Researcher: The target is a BPTI/Kunitz inhibitor domain-containing protein from Amblyomma: MKFLSIILLWGLNGVVPSPGDGLAKGEALESQSNGWETNVCFLRKNGNGTICQPLGYEIRYYYHQETDRCISFIPKSCGTTDGNNFAKREDCIKKCMPFSHCLVKKTGRKNNTNEGYTYLLGPDMCISAKYGVNAKYWPNANRFHTSYECHNTCAPGEPRK

The starting binder is this nanobody: QVQLVESGGGLVQAGDSLRLSCAASGRISDNDVVAWFRQAPGKEREFVAAILWSDGRTYYADSVRGRFTISKDNAKNTVNLRMNSLKSEDTAIYYCAALSEKGPGSFLLPEAYQYWGQGTQVTVSS

Folding the sequences together gives this model.
Amino acid sequence: MKFLSIILLWGLNGVVPSPGDGLAKGEALESQSNGWETNVCFLRKNGNGTICQPLGYEIRYYYHQETDRCISFIPKSCGTTDGNNFAKREDCIKKCMPFSHCLVKKTGRKNNTNEGYTYLLGPDMCISAKYGVNAKYWPNANRFHTSYECHNTCAPGEPRK
Amino acid sequence: QVQLVESGGGLVQAGDSLRLSCAASGRISDNDVVAWFRQAPGKEREFVAAILWSDGRTYYADSVRGRFTISKDNAKNTVNLRMNSLKSEDTAIYYCAALSEKGPGSFLLPEAYQYWGQGTQVTVSS
């Protein structure tokens, strides 16, 4: 039943008018009467950070459904960080973009001759690589002809906004 | 263009297993996602499971994780859903759907899918 409202409810801010809110009211039951399960990826951005006074430099991530990307932000408020709010970009991508080719690096081989780029999730950046003549490129794989395409597709955007 | 036909539905008892099959006619592109959705009477369609055609990565709704297994067979051009430990809550029409990688939106949402089968009924009696 219901589903574990408390557990999946977390400390999320609800999807009320407030931006970045997840579902989180400590109340035992939510208005989940329609059988549709709430996936945190579809909740509004929860803009909270963990540092309240003064707000420190902290980078967090949320899933932006319209672009199908995990986007970085600097919190402007503090509170519970459940729901659509992730401490690590990797967790956001794995939860909300599990089929992304950005998750599967293609480092190539040094003796290949075709220049390209691949995204590395760990350092969260694109690196150059060399590929064979039959290599598949984006959108079919994590290989790009230019650094610009690689960064625009898989790398994080500006963290300050 | 892809046409999808589901089969394997039926009436079973709680605790039983059932295997659904989705046969695709036409080309499934490497980065297409094939998924199962289900719709119980009076409810909205909900995501069940999906598989990425190219590398076979899978994703499951929390309500079915551990009980259902999605798989593909490239030679037969099919996607299967093995449903174990069925519960009455699993009673629904099950739909096979395909999402082209070029489509916008999340693979979790039915609105993102361009191709749909006609559905197959699964009824789990207690």

Where do they meet?

Modeller: Target F99 is surrounded by binder V33, A50, L52, R57, Y59 and F107, while the binder's CDR3 loop rests on target F42. Numbering runs sequentially along each chain, without an antibody scheme. Every structure and binding effect here is computed, not measured.

Researcher: With the starting design as the reference, what does L52A+G103S+P104G do?

Modeller: L52 in CDR2 lies against target F99; G103 and P104 in CDR3 have no steady partner. Predicted binding is weaker. The pose shifts, and binder S106 reaches target Y63. A52 still meets F99 but probably covers less of it, though the edits cannot be separated here.

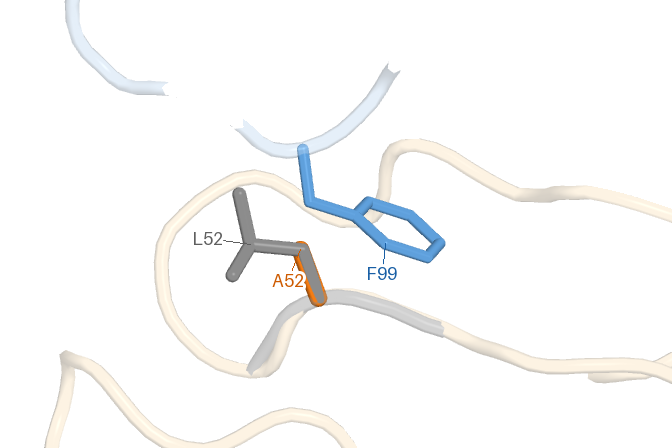
L52A beside target F99, with the old binder overlaid on the new pose (old side chain gray, new orange, target residues blue). Throughout, dashed lines are the polar contacts of just the one model drawn; only those that persist from model to model count as bonds in the text.

Researcher: And I51A+Y59F+F107Y?

Modeller: I51 grazes target F99, while Y59 and F107 press on target P98 and F99. Computed binding goes down sharply, and no reliable pose emerges. All three edits border the same ring, so any could be responsible.

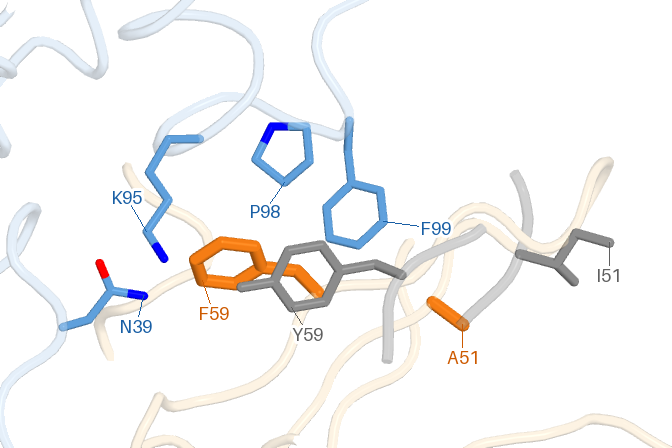
Y59F and I51A near target N39, K95, P98 and F99.

Researcher: What about N31R+T58N+Y59F?

Modeller: N31 in CDR1 hydrogen-bonds to target H101, N140 and the P139 backbone. T58 skims target F99, and Y59 lies on P98 and F99. Predicted binding is weaker. F59 keeps that packing, but R31 bonds only to N140, and in the shifted pose binder R57 loses its bond to the F99 backbone. Those polar losses may explain the drop.

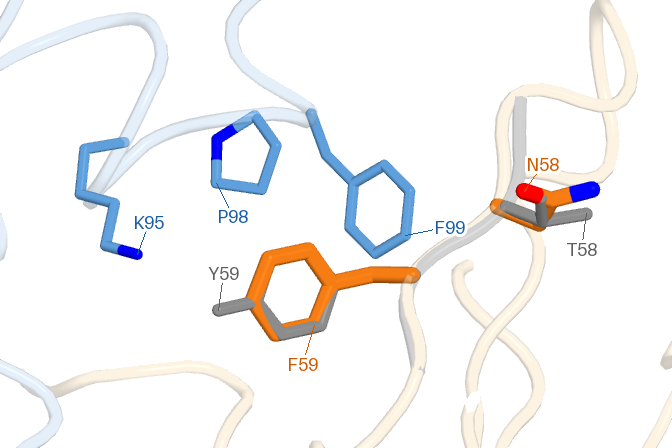
Y59F and T58N near target K95, P98 and F99, with the old binder overlaid.

Researcher: How does V33W+I51M+F107M fare?

Modeller: V33 and F107 flank target F99, which I51 only brushes. This variant has much weaker predicted binding and no dependable pose. Tryptophan may crowd the ring, but its effect is not isolated.

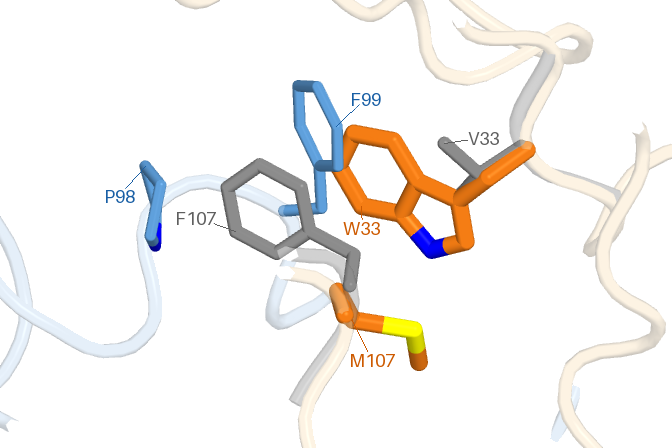
F107M and V33W near target P98 and F99, placed on the reference pose.

Researcher: What does I51D do?

Modeller: I51 has only that glancing contact with target F99. Computed binding goes far down, without a credible pose. This position usually faces the nanobody's core, so a buried charge could unsettle CDR2.

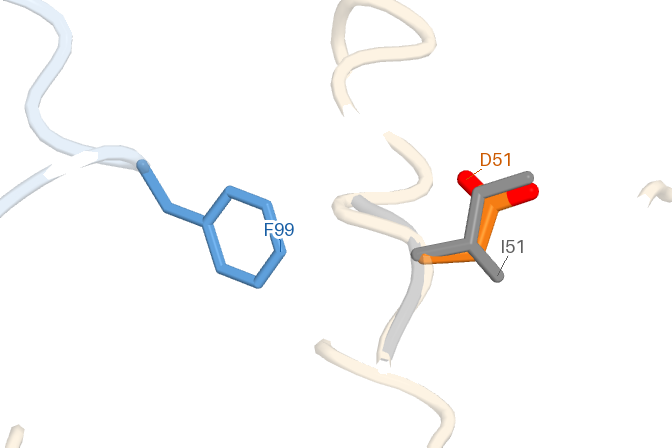
I51D near target F99, placed on the reference pose.

Researcher: And V33F?

Modeller: V33 in CDR1 sits against target F99. Predicted binding is much weaker, and the complex has no trustworthy arrangement. As with tryptophan, a large ring here probably takes space that F99 needs.

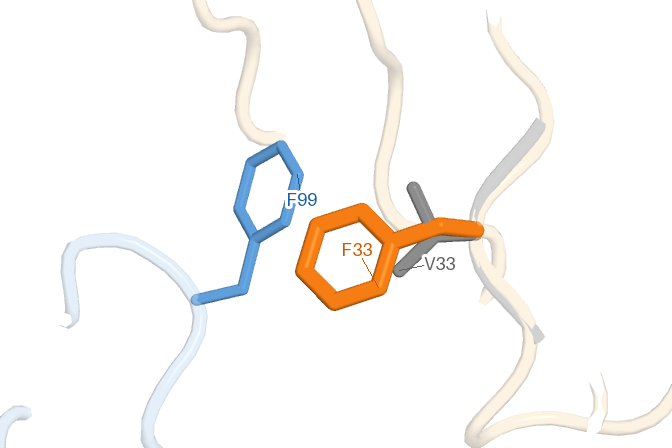
V33F near target F99, placed on the reference pose.

Researcher: What happens with N31V?

Modeller: The edit removes the amide that bonds to target H101, P139 and N140. Computed binding goes down. The pose moves and V31 finds no lasting contact, suggesting that a purely nonpolar side chain suits this polar patch poorly.

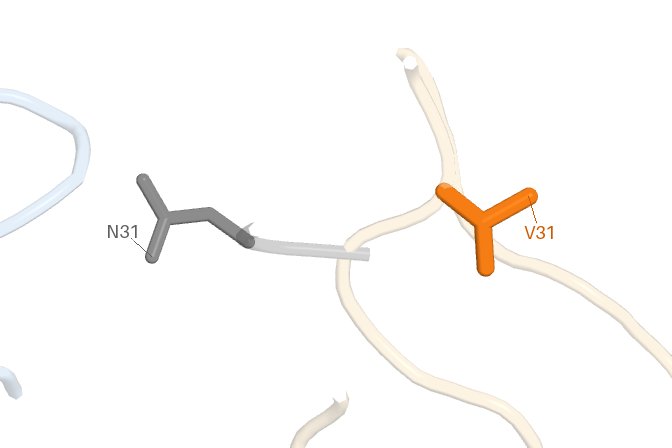
N31V, with the old binder overlaid and no target residue close enough to draw.

Researcher: What about P104G alone?

Modeller: Binder P104 has no regular partner on the target. Predicted binding is about the same. The pose shifts, but glycine makes no steady contact either, so the added flexibility seems to gain nothing.

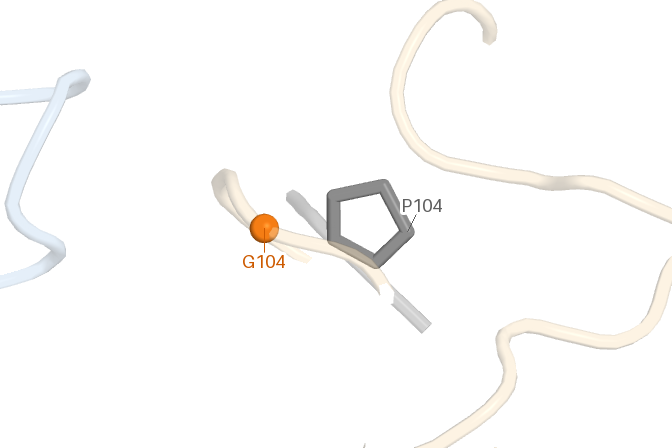
P104G, with no target residue close enough to draw.

Researcher: And N31T?

Modeller: This again replaces the asparagine bonded to target H101, P139 and N140. Computed binding holds roughly level. T31 loses the hydrogen bonds but rests on N140, and binder K102 gains a salt bridge to target D68, which may compensate. Threonine resembles valine in shape, so its polarity may matter too. The reference keeps N31.

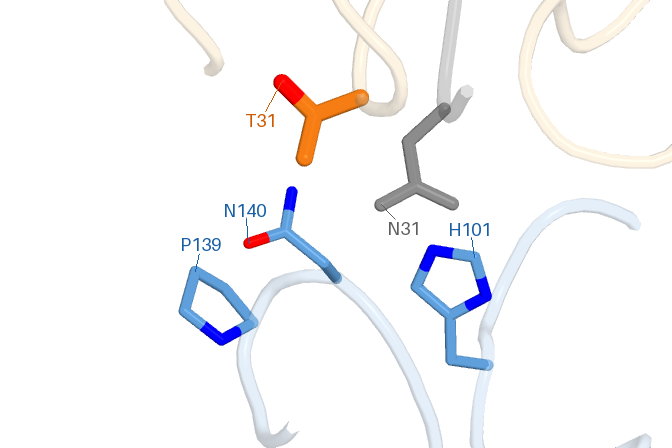
N31T near target H101, P139 and N140.

Researcher: What does E101W do?

Modeller: Binder E101 in CDR3 has no stable target contact. Predicted binding hardly changes. Tryptophan finds none either, although the pose shifts and binder D62 leaves the like charge of target E37. Bulk without a partner apparently adds little.

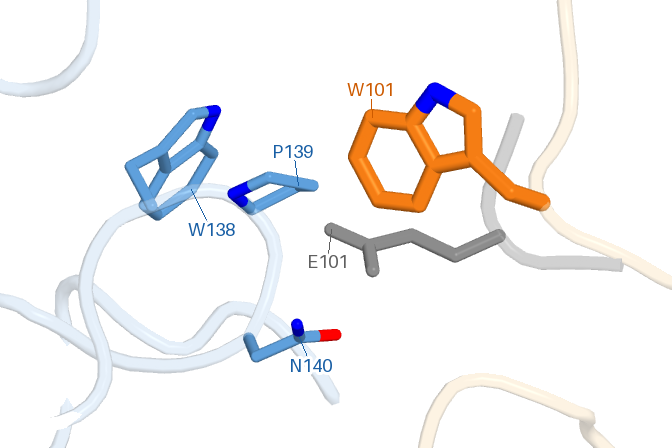
E101W near target W138, P139 and N140.

Researcher: How about G103S+G105L+E111S?

Modeller: None of these CDR3 residues consistently touches the target. Predicted binding is stronger, and this variant becomes the reference. L105 nestles against target F42, Y63 and C96. S103 grazes target D68, and S111 stays free. Binder P104 now meets target D68 and M97, while binder L109 leaves F42. Leucine covering a hydrophobic patch is the likeliest cause, though it is not isolated.

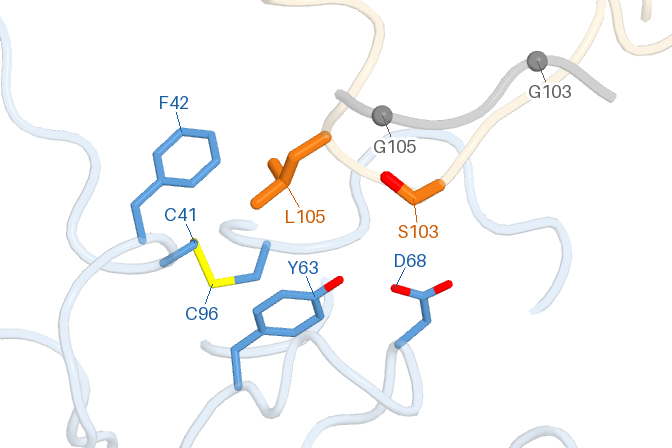
G105L and G103S near target F42, Y63, D68 and C96, with the old binder overlaid.

Researcher: What does L52A do on this reference?

Modeller: L52 still lies against target F99. Computed binding goes down. Alanine keeps the contact but offers less surface, which probably costs packing and may also explain the earlier variant containing it.

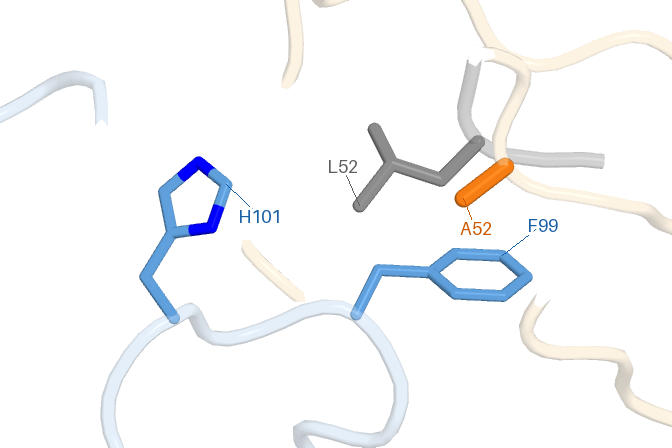
L52A beside target F99 and H101.

Researcher: And L52Y?

Modeller: The same leucine on target F99 becomes an aromatic residue. Predicted binding is weaker. Y52 touches F99 and H101 and hydrogen-bonds to the latter, but binder N31 loses its own bond to that histidine. The gain looks like a mere exchange, and leucine presumably fits better.

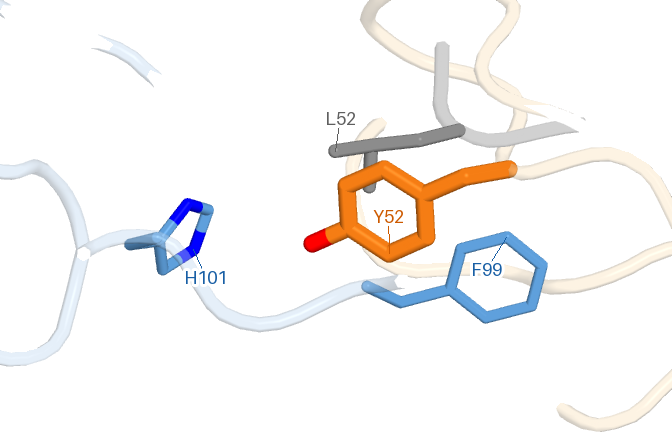
L52Y beside target F99 and H101.

Researcher: What about Y59F+L105M+F107Y?

Modeller: Y59 and F107 lie on target P98 and F99, with Y59 also bonding to target N39. L105 covers target F42, Y63 and C96. Computed binding goes down steeply, leaving no reliable pose. Both variants with Y59F+F107Y lose the pose, whereas Y59F without F107Y retains one. That casts suspicion on a hydroxyl at 107 without proving it.

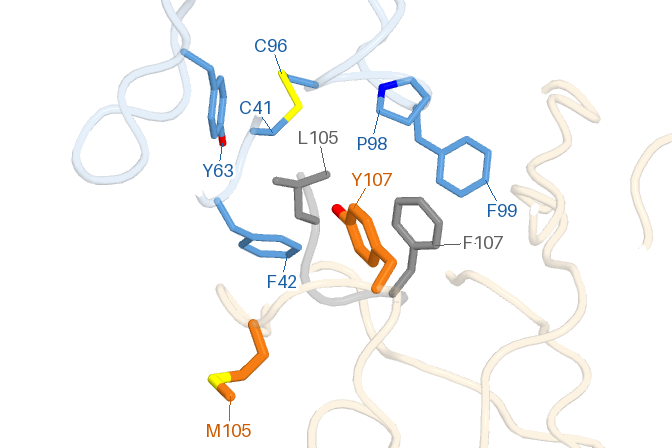
L105M and F107Y near target F42, Y63, P98 and F99, placed on the reference pose.

Researcher: What does P104G do in this background?

Modeller: Binder P104 now rests on target D68 and M97. Predicted binding is stronger, so the edit joins the reference. The G104 backbone hydrogen-bonds to D68. As the pose shifts, binder K102 bonds to the target F99 backbone and L105 trades target Y63 for P98. The same edit was neutral earlier, so glycine's flexibility and free backbone NH probably help only once the loop lies against the target.

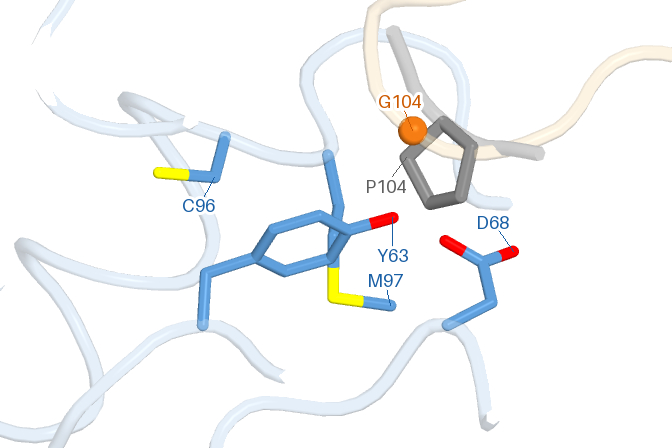
P104G near target Y63, D68, C96 and M97, with the old binder overlaid.

Researcher: And L109F?

Modeller: L109 in CDR3 leans on target W36. Computed binding is essentially unchanged, and leucine stays. In a shifted pose, F109 meets target F42 instead, apparently swapping one hydrophobic contact for a comparable one.

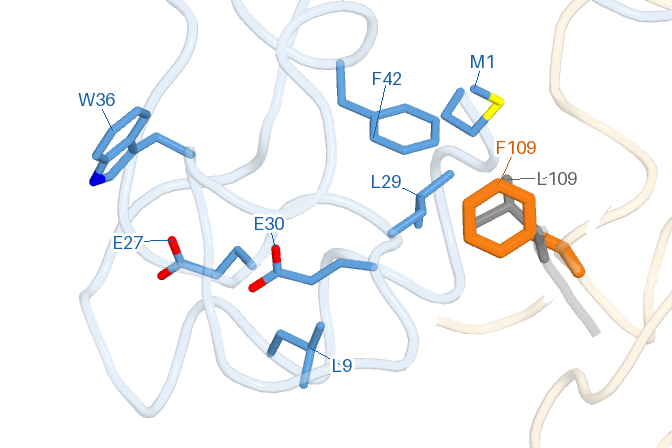
L109F near target W36 and F42.

Researcher: How does Y59N fare?

Modeller: Y59 in CDR2 lies across target P98 and F99. Predicted binding stays about level, and the reference keeps tyrosine. The pose shifts and asparagine only skims those residues. The contacts do not explain why so little changes.

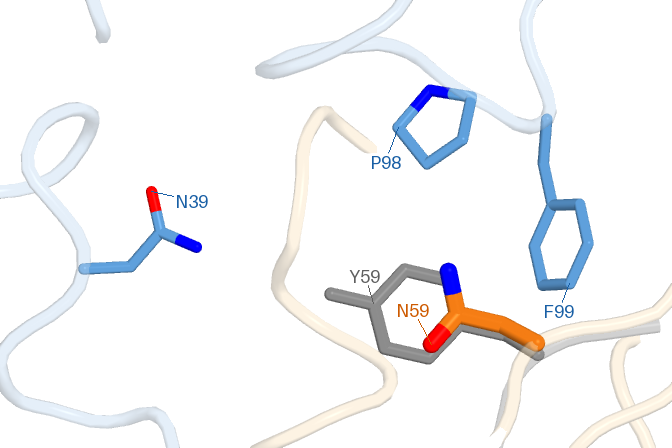
Y59N near target N39, P98 and F99.

Researcher: What about D30H+L52H+R57Q?

Modeller: D30 forms a salt bridge with target K136, and L52 touches target F99. R57 lies on F99 and bonds to the target backbone from P98 to S100. Computed binding goes far down, with no convincing pose. Losing either charge or the leucine could contribute.

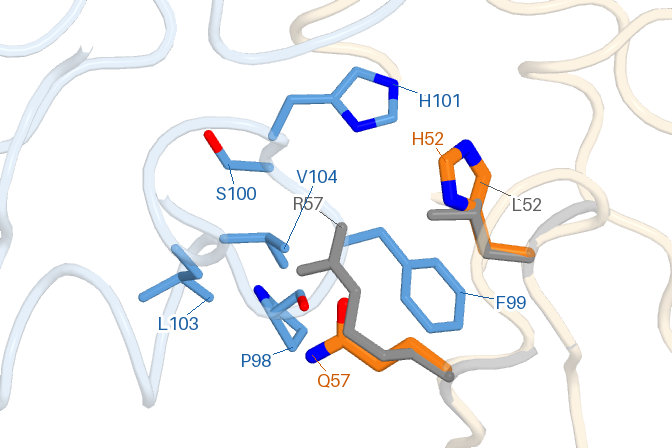
R57Q and L52H near target P98, F99, S100 and H101, placed on the reference pose.

Researcher: Which design is best overall?

Modeller: The one carrying G103S+P104G+G105L+E111S, with a confidently modelled interface and much stronger predicted binding than the start: QVQLVESGGGLVQAGDSLRLSCAASGRISDNDVVAWFRQAPGKEREFVAAILWSDGRTYYADSVRGRFTISKDNAKNTVNLRMNSLKSEDTAIYYCAALSEKSGLSFLLPSAYQYWGQGTQVTVSS

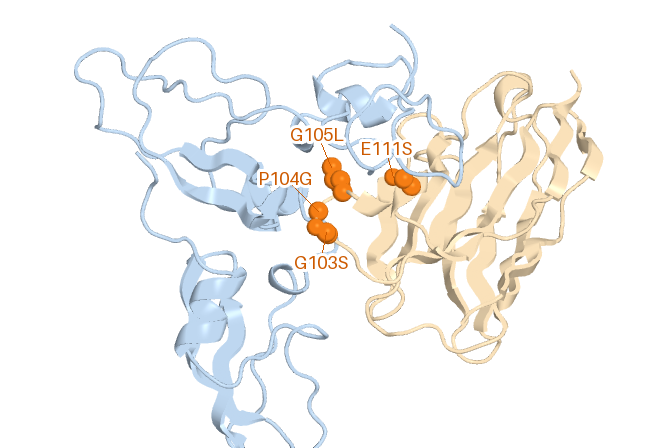
The final complex, with the target pale blue, the binder pale orange and changed side chains as orange spheres.

Researcher: What does this target want from a binder?

Modeller: The predictions favor a snug, largely hydrophobic cradle around target P98 and F99, with binder V33, A50, L52 and F107 in place and I51 likely supporting it. They also favor leucine at binder 105 against target F42 and C96, next to a glycine at 104 whose backbone reaches target D68. Binder L108 and L109 extend the packing to target W36.

Around the edge, binder R57 and K102 bond to the target's backbone and D30 pairs with target K136, though none is tested alone. Binder position 31 suits a small polar residue, while 59 and 109 tolerate some change. The predictions argue against a large ring at binder 33, aspartate at 51, alanine or tyrosine at 52, valine at 31 and, less certainly, replacing F107.